Nanobody variants against a SnoaL-like domain-containing protein

The nanobody covered a surface of its target, a SnoaL-like domain-containing protein, that ran from a helix rich in alanine, glycine and aromatic residues across neighbouring loops and strands. Much of it was nonpolar, with a few acidic side chains. Nothing was measured; all structures and binding outcomes were computational predictions.

Target sequence: MSDSQRLWTNYAACWSADPDERLAALGAVAVEDVAYRDPGTEVGGLTELAAYMAGFAGAFPGHRFRIDEVVEHHDRSLARWTQLGEQDEPALAGVSTALHRDGRLADITGFFLPA

Starting nanobody: QVQLQESGGGLVQPGGSLRLSCAASGFTLEDHIMYWVRQAPEKGLEWVSTIIGVGRYKYYKDSVKGRFTVSRDNAKNTLYLQMNSLKPEDAAQYYCAKQKKPAWSTEVTPGTELYRGQGTQVTVSS

Residues are numbered sequentially along each chain, not by an antibody scheme. Each trial made one swap in the incumbent, the best design up to that point, and was judged against it.

1. Thr50Ser removed a methyl group from a CDR2 residue that hydrogen-bonded to the backbone of target Ala91. The variant was expected to bind less tightly than the incumbent and was set aside. No reliable bound structure emerged. Since serine kept the hydroxyl, threonine's methyl may have helped to orient that group or to fill the space beside it.

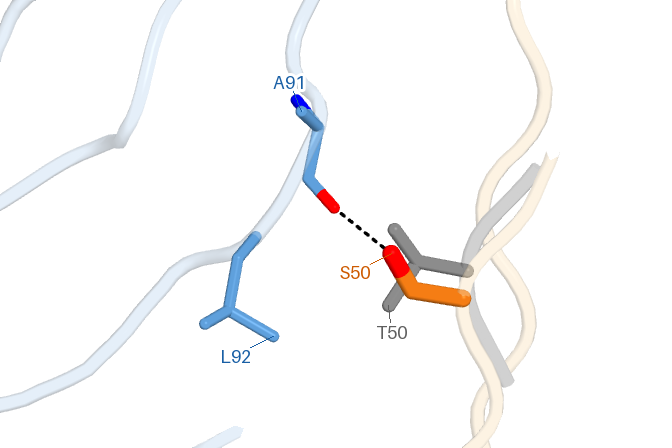
Thr50Ser with target Ala91 and Leu92, showing the old side chain in gray, the new one in orange and target residues in blue. Each close-up shows one of several predicted models, with close polar atoms joined by dashes; the text goes by what most predictions agree on, which may be fewer bonds.

2. Glu113Pro replaced a CDR3 glutamate that lay against Gly55 in the target's helix. In this binder, the swap was predicted to impair binding, and glutamate stayed. The variant could not be placed on the target with confidence. Proline restricts the backbone and lacks an amide hydrogen, either of which could have disturbed the loop.

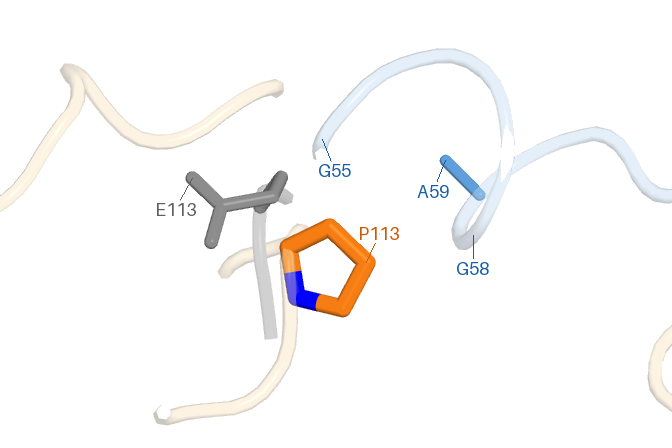
Glu113Pro with target Gly55, Gly58 and Ala59.

3. Thr50Tyr put a large aromatic side chain at the CDR2 position that hydrogen-bonded to target Ala91. The variant was dropped, with worse predicted binding. Its position on the target was uncertain. Tyrosine carries its hydroxyl much farther from the backbone, and together with the serine result this suggested that threonine's shape mattered as well as its hydroxyl.

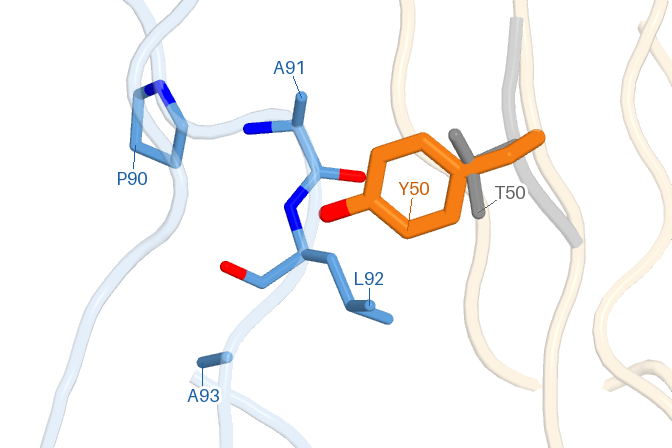
Thr50Tyr overlaid on the incumbent's pose, with target Pro90, Ala91, Leu92 and Ala93.

4. Leu114Pro changed a CDR3 leucine that rested on target Ala59. The swap was a setback for modelled binding and was not kept. There was no dependable complex to inspect, but proline probably gave up leucine's nonpolar reach while constraining the end of the loop.

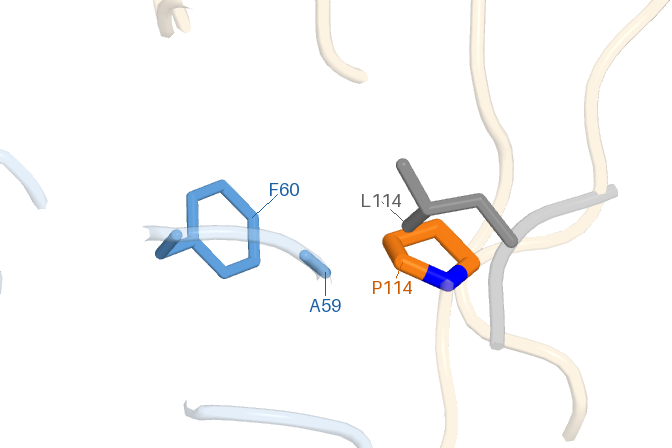
Leu114Pro overlaid on the incumbent's pose, with target Ala59 and Phe60.

5. Gly53Leu added a branched, nonpolar side chain at a CDR2 position with no consistent target contact. The prediction was that it strengthened binding, and the variant became the incumbent. The leucine only grazed target Phe112, Leu113 and Pro114. It may have covered a little more nonpolar surface or made CDR2 less flexible, though such light contacts did not fully explain the gain.

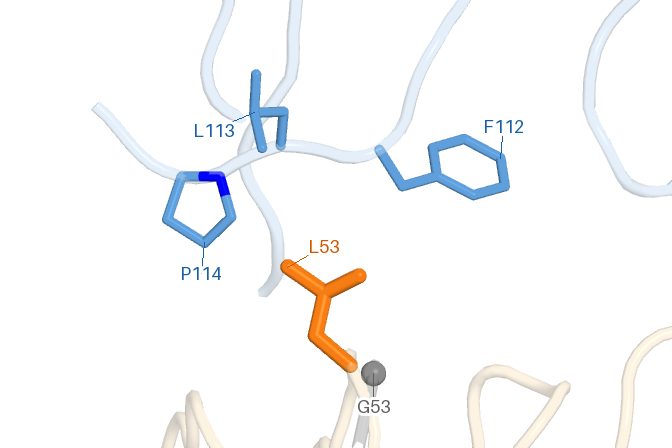
Gly53Leu with target Phe112, Leu113 and Pro114.

6. Ile33Tyr enlarged a CDR1 residue that sat against target Leu92 and Phe112. Predicted affinity was essentially unaltered, so isoleucine stayed. The tyrosine kept target Phe112 and exchanged Leu92 for Pro39 and Gly40, while binder Gln99 settled against target Tyr52. The new contacts seemed roughly to offset the lost one.

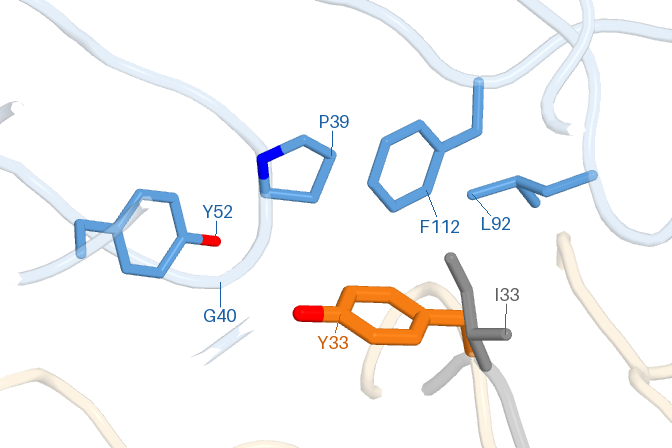
Ile33Tyr with target Pro39, Gly40, Tyr52, Leu92 and Phe112.

7. Tyr59Phe took the hydroxyl off a CDR2 tyrosine that lay across target Pro90, Ala91 and Leu92. The variant was expected to bind far less tightly than the incumbent and was rejected. It had no trustworthy bound arrangement. Because the ring remained, the result pointed to a role for the hydroxyl. The tyrosine had hydrogen-bonded to the backbone of target Ala115 in the starting design, but that bond was not evident in the incumbent, leaving the cause uncertain.

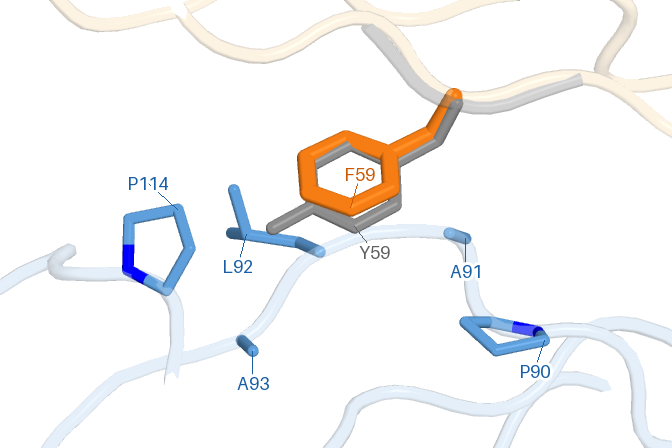
Tyr59Phe overlaid on the incumbent's pose, with target Pro90, Ala91, Leu92, Ala93 and Pro114.

8. Gln99Lys placed a positive charge at a CDR3 position that lightly touched target Tyr52. In this binder, the swap severely impaired computed binding, and glutamine was retained. The lysine's contacts could not be established. One plausible cost was bringing a charge, which prefers water, close to an aromatic part of the target where a neutral amide had fitted.

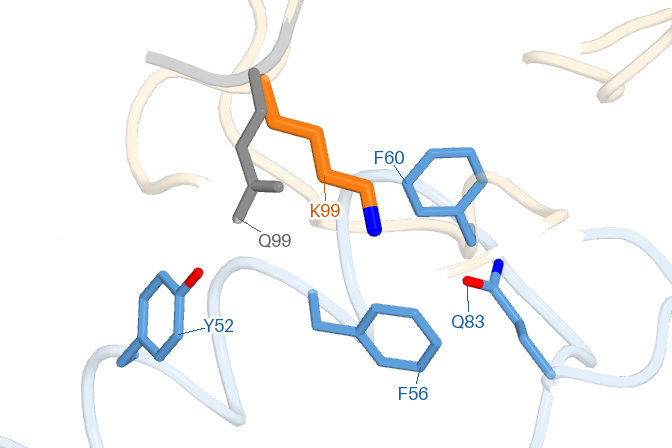
Gln99Lys overlaid on the incumbent's pose, with target Tyr52, Phe56, Phe60 and Gln83.

9. Ile52Leu moved the branch point of a CDR2 side chain that pressed on target Phe112. The variant was dropped because it was predicted to bind worse. No convincing complex resulted. The two residues share size and nonpolar character, so isoleucine's branching next to the backbone probably suited the local packing better.

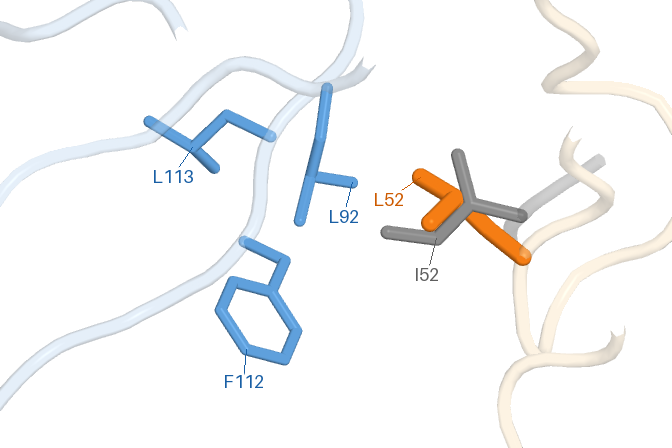
Ile52Leu with target Leu92, Phe112 and Leu113.

10. Ile33Phe introduced an aromatic ring at the CDR1 position touching target Leu92 and Phe112. It was a large setback for predicted binding and was discarded. The bound geometry remained unresolved. Bulk alone was an unlikely cause, since tyrosine had been tolerated here. A ring may have pointed its tip into surroundings that favored a hydroxyl, but no contact demonstrated this.

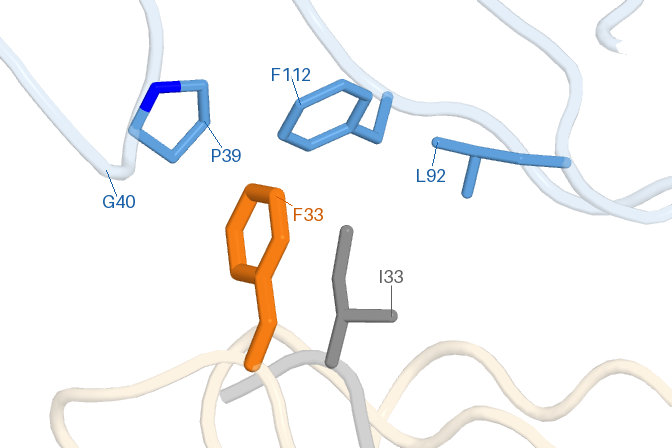
Ile33Phe with target Pro39, Gly40, Leu92 and Phe112.

11. Lys101Tyr replaced a CDR3 lysine that brushed target Gly40. The computed verdict was that binding stayed about the same, and the incumbent stood. The tyrosine made fuller contact with target Gly40 and also reached Thr41. Covering these small residues apparently added little, and the lysine's charge did not seem essential either.

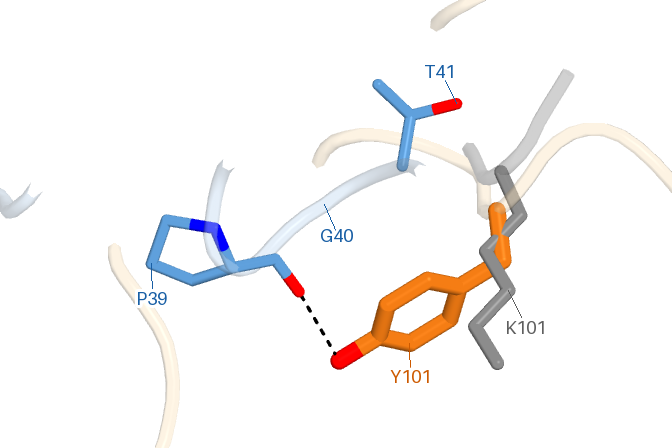
Lys101Tyr with target Pro39, Gly40 and Thr41.

12. Gly111Leu added a side chain to a CDR3 glycine that had no persistent target contact in the incumbent, although its backbone had hydrogen-bonded to that of target Gly58 in the starting design. Predicted affinity was badly compromised, so glycine stayed. The variant had no well-defined placement. The loop may have needed a backbone shape that glycine adopts easily, or lacked room for leucine.

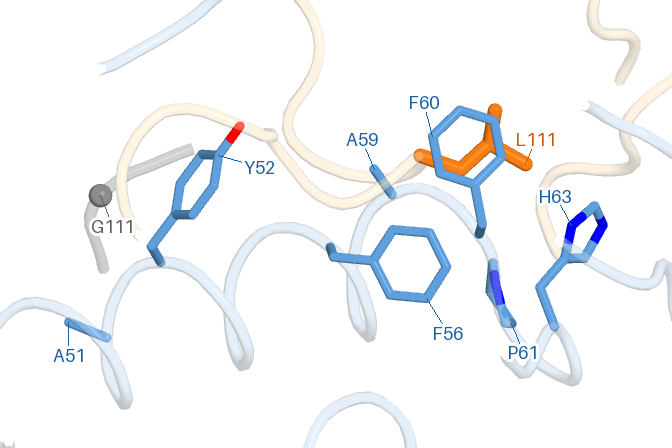
Gly111Leu overlaid on the incumbent's pose, with target residues including Tyr52, Phe56, Ala59 and Phe60.

13. Glu113Phe exchanged an acid for an aromatic ring in CDR3, where the glutamate by then had no regular target contact. The variant was expected to bind far more tightly than the incumbent and replaced it. The ring nestled against target Tyr52, Gly55, Phe56, Ala59 and Phe60. Binder framework residue Leu45 also met target Ala59, and binder Gln99 met target Gly40. The small glycine and alanine of the target's helix probably left room for a ring among the aromatic side chains, a nonpolar setting poorly suited to glutamate and one that proline could not fill.

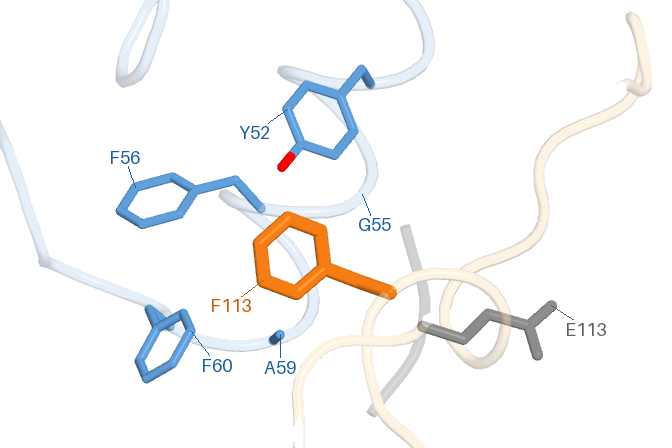
Glu113Phe with target Tyr52, Gly55, Phe56, Ala59 and Phe60.

14. Pro102Gly removed a rigid CDR3 residue that skimmed target Gly40 and Thr41. In this binder, the swap improved predicted binding and was carried forward. The glycine made no lasting contact with the target, so direct contacts did not explain the result. Extra backbone freedom may have let the rest of CDR3 sit with less strain.

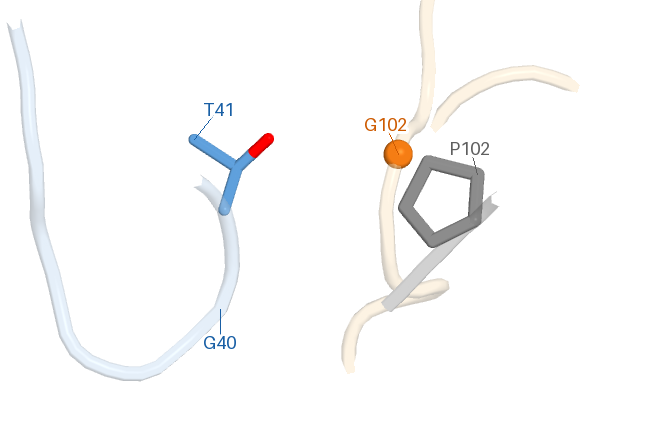
Pro102Gly with target Gly40 and Thr41.

15. Thr50Met substituted a longer, nonpolar side chain for the CDR2 threonine, which still hydrogen-bonded to the backbone of target Ala91. The variant was dropped, with far worse modelled binding. No credible bound structure was obtained. Methionine had no hydroxyl to offer and may have crowded the target's strand. All three replacements were consistent with a need for a short, branched side chain bearing a hydroxyl.

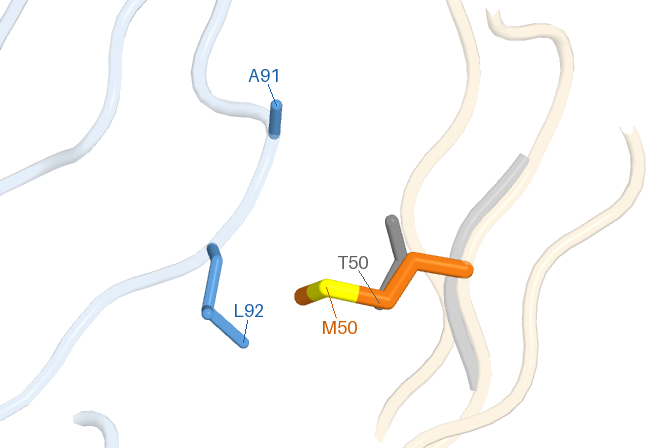
Thr50Met overlaid on the incumbent's pose, with target Ala91 and Leu92.

16. Tyr57Leu put a smaller, aliphatic side chain in place of a CDR2 ring that leaned on target Pro114. The swap was a setback for computed binding and was not adopted. Leucine still reached that proline, but in CDR3 the binder's Leu114 lost its contact with target Phe60. Aromatic faces pair well with proline rings, so leucine may have been a poorer partner and allowed the nanobody to shift.

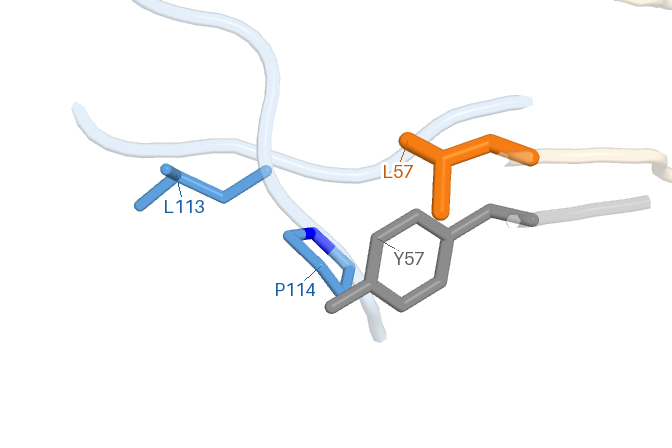
Tyr57Leu with target Leu113 and Pro114.

17. Trp104Tyr reduced the size of a CDR3 aromatic residue that lay on target Ala51. The prediction was that it left binding about unchanged, and tryptophan stayed. The tyrosine touched both Glu48 and Ala51 of the target, while binder Gln99 lost its packing against target Tyr52. Either ring seemed able to cover this part of the helix, with the gain and loss perhaps cancelling.

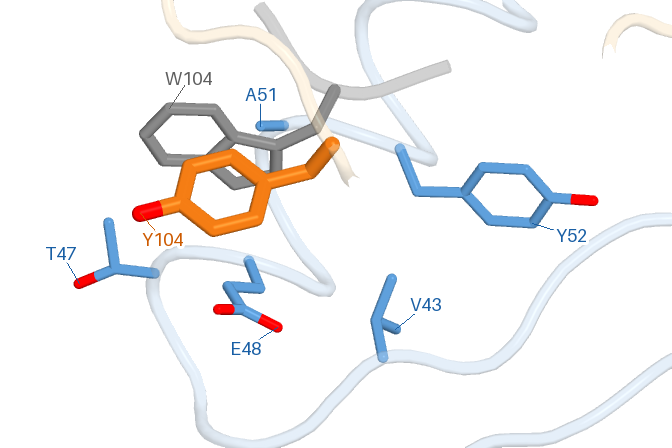
Trp104Tyr with target Val43, Thr47, Glu48, Ala51 and Tyr52.

The best design carried Gly53Leu, Glu113Phe and Pro102Gly. It was predicted to bind far better than the starting nanobody, and its interface was modelled with confidence.

Final nanobody: QVQLQESGGGLVQPGGSLRLSCAASGFTLEDHIMYWVRQAPEKGLEWVSTIILVGRYKYYKDSVKGRFTVSRDNAKNTLYLQMNSLKPEDAAQYYCAKQKKGAWSTEVTPGTFLYRGQGTQVTVSS

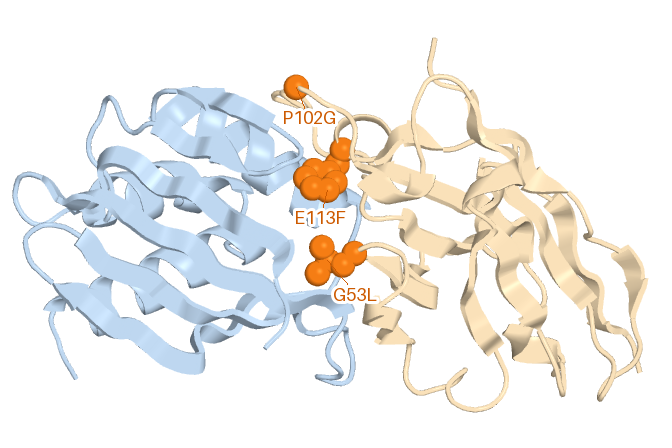
The whole final complex, with the target in pale blue, the binder in pale orange and the side chains that differ from the start as orange spheres.

Against this target, the predictions favored nonpolar coverage of two patches. On the helical patch, the clearest preference was for phenylalanine at binder position 113, among target Tyr52, Phe56 and Phe60. Binder Leu114 covered target Ala59 and Phe60, and the neutral binder Gln99 hydrogen-bonded to target Tyr52. Binder Tyr35 and Trp47 also met target Phe60, but were never varied. On the patch formed by target Pro90 to Leu92 and Phe112 to Pro114, the preferred binder residues were isoleucine at 52, leucine at 53 and tyrosine at 57 and 59, with Thr50 bonding to the backbone of target Ala91. Binder position 33 accepted isoleucine or tyrosine. In CDR3, glycine was favored at 102 and 111, while 101 and 104 tolerated tyrosine without benefit.

The predictions argued against proline at binder positions 102, 113 and 114, lysine at 99, bulk at 111, phenylalanine at 33 and a longer side chain at 50. They also disfavored seemingly mild changes facing the target's strands, where losing the methyl of binder Thr50, the branching pattern of Ile52 or the hydroxyl of Tyr59 was enough to weaken modelled binding.